The target is an ankyrin repeat protein from a fungus of the order Helotiales. The site is a mostly helical surface with adjoining loops, where exposed hydrophobic side chains sit among polar and charged ones.

Target sequence: MSFGKPVHQSIAEAVPGNHVDVVEYLLRQNGIEAPLQHRNSRGENVLLLAARLCNPAMFRLLAPRFKEGIHQTDNQKETALVRIIQHSSVSMDRYESAQILLAEGGATGDDCFEDGQ

Starting design, an 84-residue minibinder: SPEEIVRNFNILDPLSKDPKDHKEEIKDAVEFIKLLENPQKLAKMSAGDLKEKYKVSKEGLEIVKKVFEENGLDTSEVDKLLNQ

Predicted complex (target, then binder):
């Protein structure tokens, strides 16, 4: 547990560290909404950090909190859904993670690769 | 056709590593994931029709089977493909 750290830094460490119980605890804390919108130097919010891993339990916790934010892209213009499909092996975890992202926000890889000019 | 089967195969298999080729593969993957969200039509297909229309890896077929099981759907046709 990152005792004494700001909440946005704690969740940004716990998510890529795959610490589901810590993330669940942090999501219940007052003031968590602004940390959920924080983006690091690579343009990643915590949902995009979760897409470095393919853990459906993490996406079940995070995705419901990211209404409009579920469509956000990293600096490579990839949504969390695209990251999972492009960079993960075929597995039940990938299918379930993608299913959660589609169900909660309708995020599609098509949107992130649209020729937006 | 074999070309159609190959495109559908990419729905549950690793994508091409070239980002310029990813757009259609990702669209196909998303469409198949959405199909599995309401899998009743897919579960009614024979093993032959599934094989002809979709060429999915063994790992992908196991995902389809689990989705059918979670929805209370018959898995016997998918099992025929898994045992080939």
């Amino acid at each position: 547990m990152s005792f004494g750290k700001p909440v946005h830094q704690s969740i940004a460490e716990a998510v890529p560290g795959n610490h589901v119980d810590v993330v669940e605890y942090l999501l219940r804390q007052n003031g968590i909404e602004a940390p959920l919108q924080h983006r690091n130097s690579r343009g990643e919010n915590v949902l995009l950090l979760a897409a470095r891993l393919c853990n459906p339990a993490m996406f079940r916790l995070l995705a419901p909190r990211f209404k409009e934010g579920i469509h956000q892209t990293d600096n490579q213009k990839e949504t969390a859904l695209v990251r999972i499909i492009q960079h993960s092996s075929v597995s039940m975890d990938r299918y379930e993670s993608a299913q959660i992202l589609l169900a909660e926000g309708g995020a599609t890889g098509d949107d992130c690769f649209e020729d937006g000019q | 056709s074999p070309e159609e089967i190959v495109r559908n195969f990419n729905i549950l298999d690793p994508l091409s590593k070239d980002p310029k080729d990813h757009k259609e593969e990702i669209k196909d993957a998303v469409e198949f994931i959405k199909l599995l969200e309401n899998p009743q039509k897919l579960a009614k297909m024979s093993a032959g029709d599934l094989k002809e229309k979709y060429k999915v890896s063994k790992e992908g077929l196991e995902i389809v089977k689990k989705v059918f099981e979670e929805n209370g759907l018959d898995t016997s046709e998918v099992d025929k493909l898994l045992n080939q």

All structures here are computed, and whether a change helps or hurts binding is a prediction that no measurement has confirmed.

At the start, binder helix 2 lies across the target's Tyr95, Gln99, Leu102 and Phe113. Helix 5 meets target residues Val90, Ser91, Met92 and Tyr95, and helix 1 reaches the target's Ile85. Each variant is made from the best design so far and compared with it.

## Variant 1

The interface of L15M+I26M is predicted to be worse than that of the starting design. Binder Leu15 rests on target Ile85, and binder Ile26 on target Phe113. Methionine keeps both positions hydrophobic but is more flexible, so it may cost more to hold in place. The variant has no reliable pose, which leaves its contacts unknown.

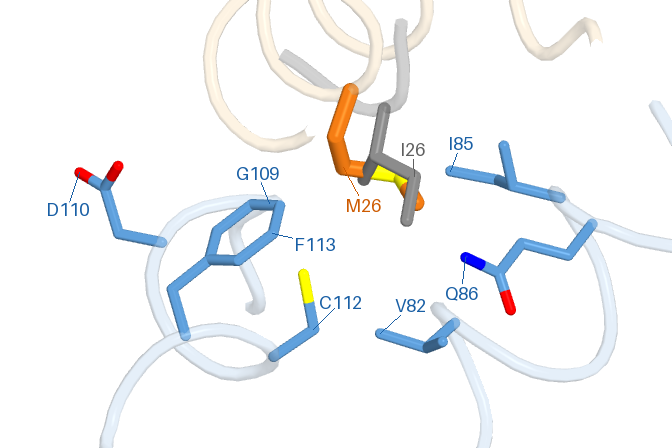
I26M near target Val82, Ile85, Gln86 and Phe113, with the old side chain gray, the new one orange and target residues blue. Here and below, any dashes link polar atoms that lie close in one sampled model; the text goes by what most predictions agree on, which may be fewer bonds.

## Variant 2

L12I+D13F+P14Q is modelled as a weaker binder. The three original helix 1 residues only graze target Val90 and Arg94. Losing an aspartate near that arginine, or a proline that constrains the backbone, could matter, but the variant's placement is too uncertain to tell.

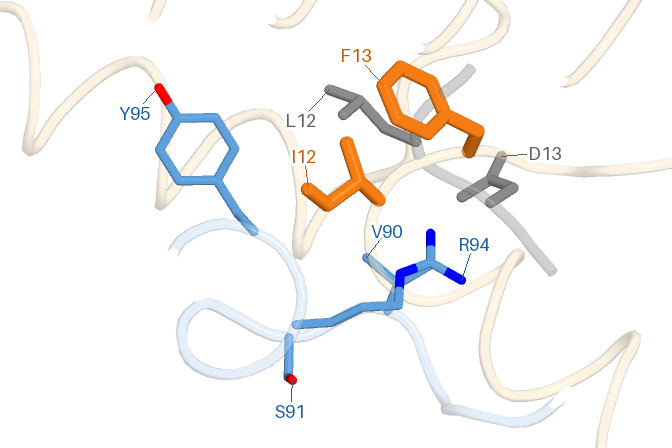
D13F and L12I laid onto the earlier pose, beside target Val90, Ser91, Arg94 and Tyr95.

## Variant 3

With I26R+A29G, predicted affinity sinks below that of the best design so far. A charged arginine replaces the isoleucine against target Phe113. Glycine removes the methyl group that brushes target Ile85 and also tends to loosen a helix. Either could be responsible, and no dependable pose emerges.

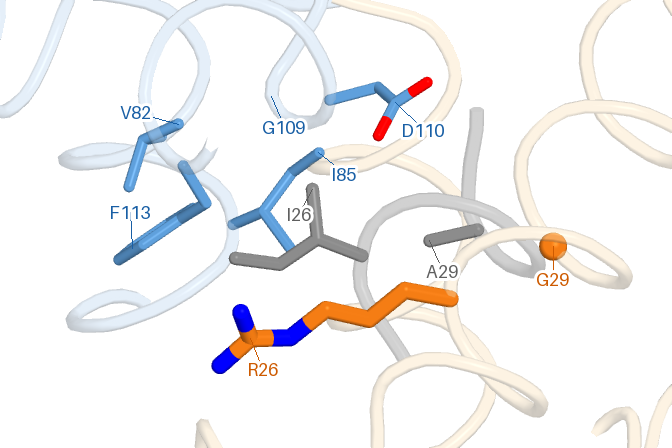
I26R and A29G laid onto the earlier pose, near target Val82, Ile85 and Phe113.

## Variant 4

For L12I+K27F+L36F, computed binding drops. Binder Leu12 and Lys27 are marginal contacts, the latter with target Asp110, while binder Leu36 sits against target Tyr95. Phenylalanine removes a positive charge near the aspartate and demands more room beside the tyrosine, though neither effect can be checked without a settled pose.

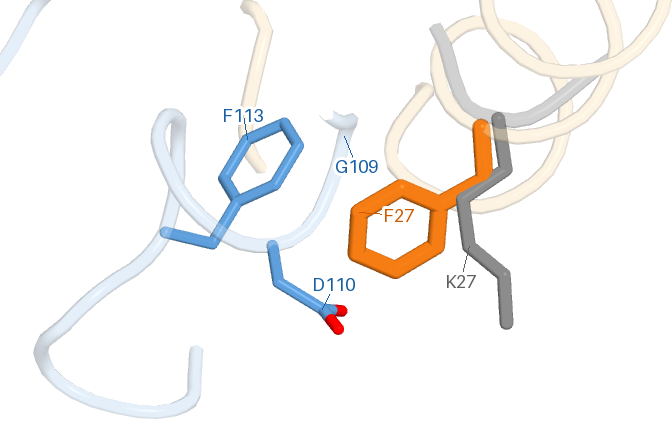
K27F with target Gly109, Asp110 and Phe113.

## Variant 5

K27H+L36I is expected to destabilize the complex, and its docking is again uncertain. Histidine is mostly neutral, so any attraction to target Asp110 would fade. Isoleucine matches leucine in size but branches closer to the backbone, which may suit target Tyr95 less well. Variant 4 changes both positions too, so their effects remain entangled.

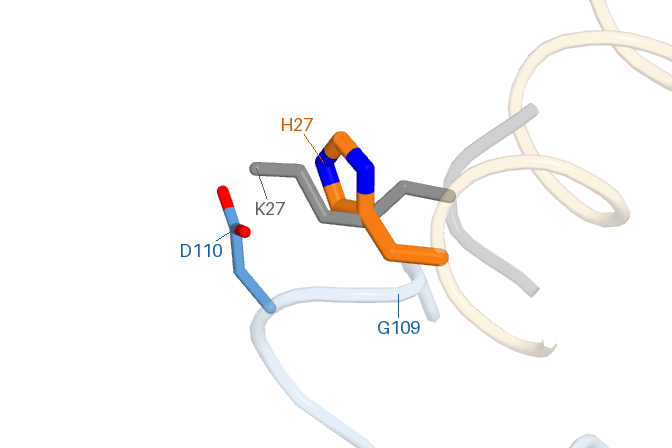
K27H beside target Gly109 and Asp110.

## Variant 6

K17V+I33L gives a worse binder in the prediction. Binder Lys17 is a loop residue that just reaches target Gln86, whereas binder Ile33 packs against both Tyr95 and Leu102 of the target. Side-chain shape may matter in that spot, but with two replacements and no trustworthy pose, this is only an inference.

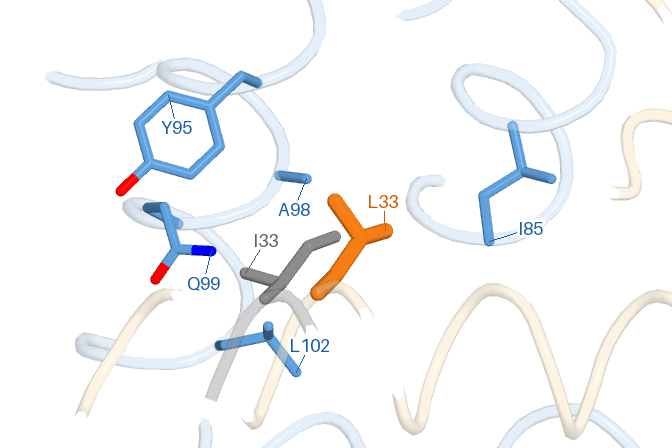
I33L among target Ile85, Tyr95, Ala98, Gln99 and Leu102.

## Variant 7

The computed interface of I63W+V67I is worse than that of the best design so far. Binder Ile63 fits against target Ser91, Met92 and Tyr95, and binder Val67 also meets that tyrosine. Both replacements add bulk, tryptophan especially, so crowding could explain why the variant finds no clear position.

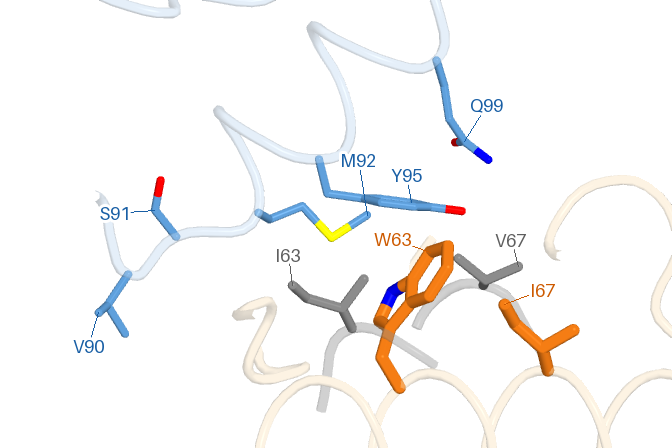
I63W and V67I facing target Val90, Ser91, Met92, Tyr95 and Gln99.

## Variant 8

P14E+L15T+I33V+L36Y is predicted to bind more weakly. Threonine and valine shorten the side chains that meet target Ile85 and the target's Tyr95 and Leu102, respectively. Tyrosine enlarges binder position 36, and glutamate adds charge near target Val90 and Arg94. The pose is unresolved, and no single replacement can be blamed.

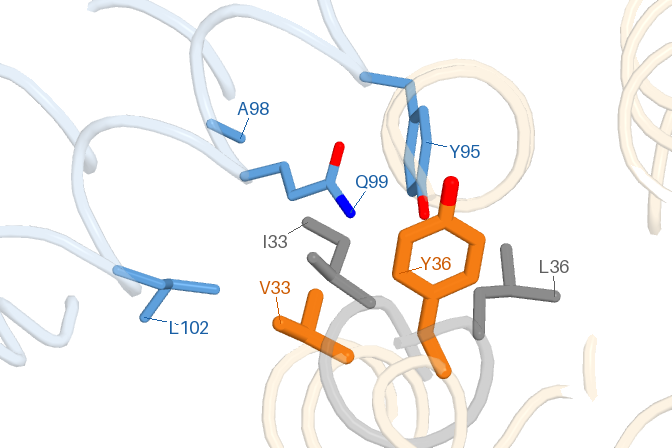
I33V and L36Y laid onto the earlier pose, with target Tyr95, Ala98, Gln99 and Leu102.

## Variant 9

With E37G+G60E, predicted affinity climbs far above that of the starting design, making this the best design so far. Binder Glu37 originally lies against target Gln99, while glycine only skims Gln99 and Tyr95. At binder position 60 the reverse happens: glutamate packs on target Val90, which glycine hardly reached.

Elsewhere, binder Ile26 gains contact with target Gln86. Binder Ile33 now meets target Ile85 and makes a backbone hydrogen bond to target Gln99. Removing one side chain may let helix 2 settle closer while adding the other fills a gap, but neither is tested alone.

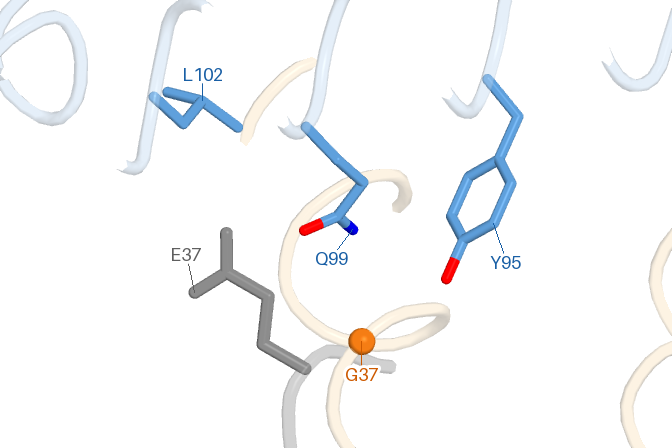
E37G beside target Tyr95, Gln99 and Leu102.

## Variant 10

For I26F+L36R+E60W, modelled binding drops sharply, and no reliable pose remains. Binder Ile26 now sits among target Val82, Ile85, Gln86 and Phe113, where a ring may not fit. Binder Leu36 packs on target Tyr95 and hydrogen-bonds to it through the backbone, and binder Glu60 covers target Val90. Enlarging all three plausibly disrupts a close fit.

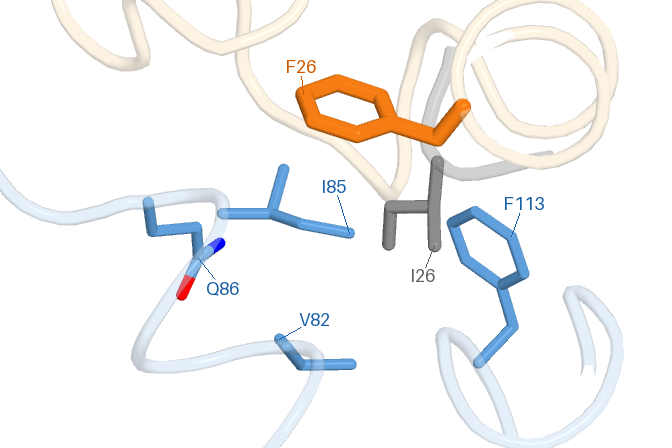
I26F among target Val82, Ile85, Gln86 and Phe113.

## Variant 11

P14T+H22R+E70K leaves the predicted stability of the complex about unchanged, and is not kept. Binder Arg22 forms a salt bridge with target Glu78, where histidine only brushed target Gln86. Binder Lys70 forms another with target Glu96, and binder Ile63 picks up target Val90. Binder position 14 has no steady contact either way. Exposed salt bridges compete with water, which may be why they bring no net gain.

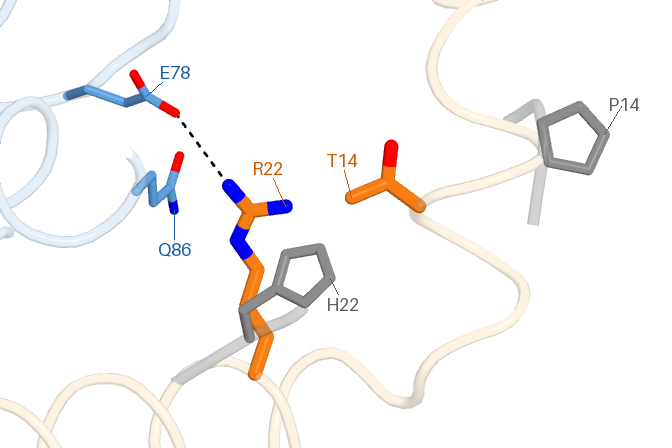
H22R and P14T, with target Glu78 and Gln86.

## Variant 12

R7H+P19T+I63W is a much worse binder by computation, with no credible placement. Binder Arg7 has no lasting target contact, but binder Pro19 nestles against target Lys77, Glu78 and Phe113. Threonine gives up that rigid, nonpolar ring. Tryptophan again replaces the isoleucine against target Ser91 and Met92, consistent with the crowding suspected in variant 7.

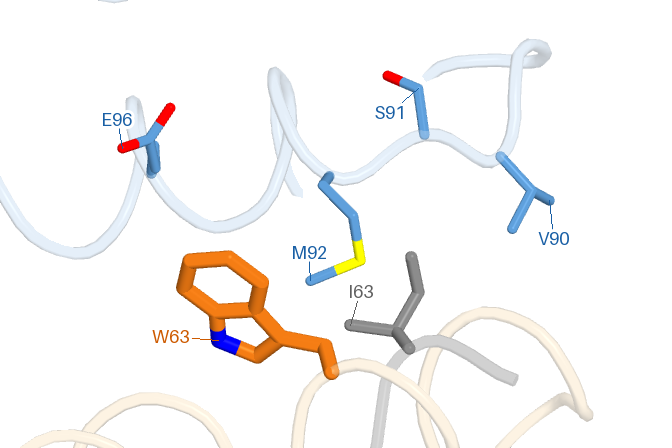
I63W beside target Val90, Ser91, Met92 and Glu96.

## Variant 13

The interface of P14T+M45F+F68L+E70K is predicted to be better, and it becomes the best design so far. Binder positions 14, 45 and 68 have no steady target contact before or after, and binder Lys70 only grazes target Met92 and Glu96. The pose shifts, bringing binder Ile63 onto target Val90.

P14T and E70K also appear in variant 11 without a net gain. Repacking within the binder could contribute here, but the contacts do not establish the cause.

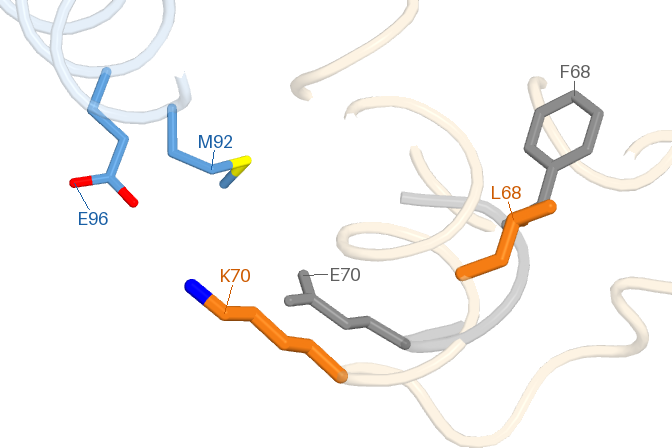
E70K and F68L, with target Met92 and Glu96.

## Variant 14

P19I+E60K is modelled as a far weaker binder. Binder Pro19 packs against target Lys77, Glu78 and Val82, whereas isoleucine holds no steady contact. Binder Glu60 lies on target Val90 and hydrogen-bonds to target Tyr95, but lysine only brushes them. The pose moves, and binder Asp18 loses its salt bridge to target Lys77. Both ends of the interface appear to loosen.

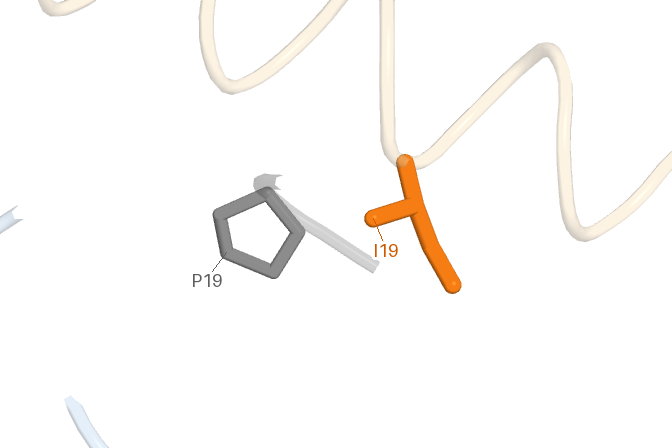
P19I with the old binder laid onto the new pose, and no target residue close enough to draw.

## Variant 15

With P2F+V30W, predicted affinity falls far below that of the best design so far. Binder Pro2 has no steady contact, while binder Val30 packs directly on target Leu102. A tryptophan may be too large for that space, although the uncertain pose and the accompanying replacement leave this unproven.

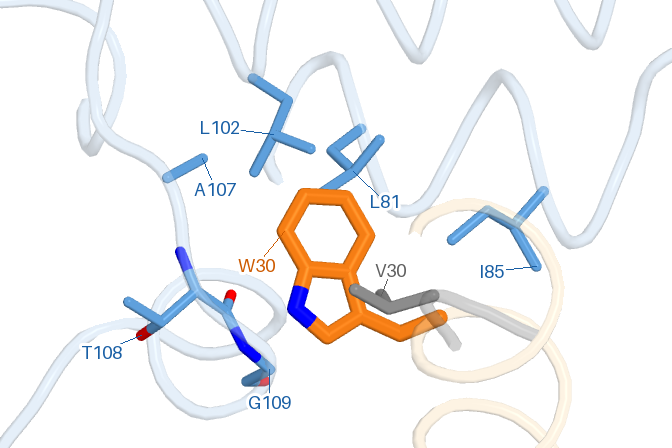
V30W near target Leu81, Ile85, Leu102 and Ala107 through Gly109.

## Variant 16

For L15K+N38D+K51I, computed binding rises, and this becomes the best design so far. None of the three positions holds a steady target contact before or after, including binder Leu15, which no longer rests on target Ile85 as it did at the start. The pose shifts, but the contacts do not explain the gain.

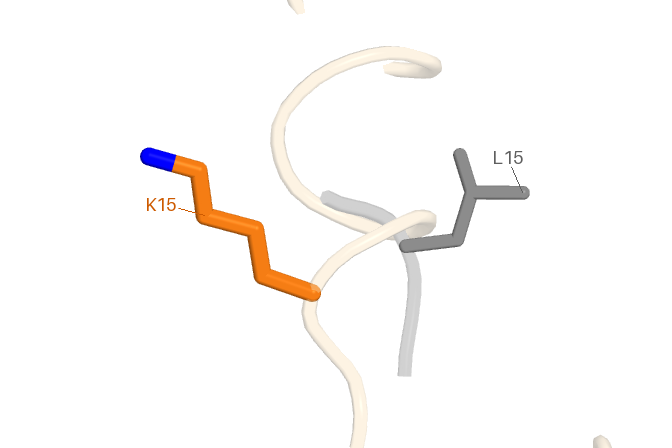
L15K with the old binder laid onto the new pose, and no target residue near enough to show.

## Variant 17

H22R+E24Q+L81V is expected to leave the complex about as stable, so it is not kept. Where histidine just touched target Gln86, binder Arg22 forms a salt bridge with target Glu78 and hydrogen bonds with target Gln86 and Gln117. Binder Ile26 also gains contact with Gln86, while binder positions 24 and 81 make no steady contact. As in variant 11, extra polar contacts yield no clear predicted benefit.

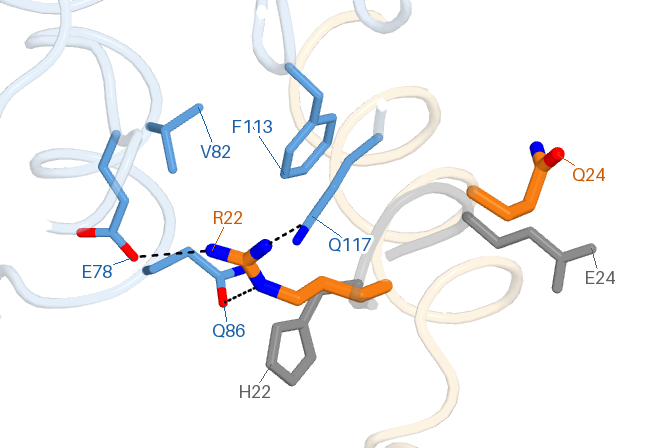
H22R and E24Q, with target Glu78, Val82, Gln86, Phe113 and Gln117.

## The resulting design

The overall best is variant 16, which accumulates P14T+L15K+E37G+N38D+M45F+K51I+G60E+F68L+E70K. It has a confidently modelled interface and is predicted to bind far better than the start.

Final sequence: SPEEIVRNFNILDTKSKDPKDHKEEIKDAVEFIKLLGDPQKLAKFSAGDLIEKYKVSKEELEIVKKVLEKNGLDTSEVDKLLNQ

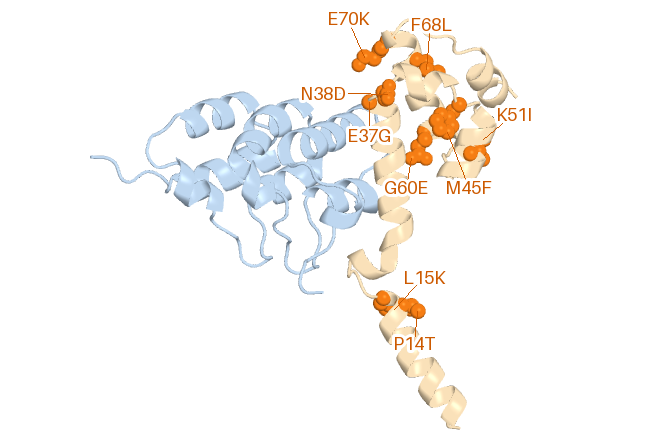
The final complex, with the target pale blue, the binder pale orange and side chains that differ from the start as orange spheres.

## What this target wants

The predictions favor compact hydrophobic side chains along binder helix 2. Ile33 is central, touching target Ile85, Tyr95, Ala98, Gln99 and Leu102. Around it, binder Ile26 meets target Val82 and Phe113, Ala29 meets target Ile85, Val30 meets target Leu102, and Leu36 joins Phe32 on target Tyr95. Binder Pro19 holds the end of the helix against target Lys77 and Phe113.

On helix 5, they favor Ile63 against target Val90, Ser91, Met92 and Tyr95, with binder Val67 on Met92. Glutamate at binder position 60 both packs and accepts a hydrogen bond from target Tyr95, and its pairing with glycine at 37 gives the largest predicted gain.

The models argue against bulky replacements at binder positions 26, 30, 36 and 63, and against giving up Pro19 or Glu60. Even the conservative swaps at 33 and 36 occur only in variants that fare worse, and added salt bridges at the rim do not reliably help. Since every variant combines replacements, these preferences are inferred from patterns and are not isolated effects.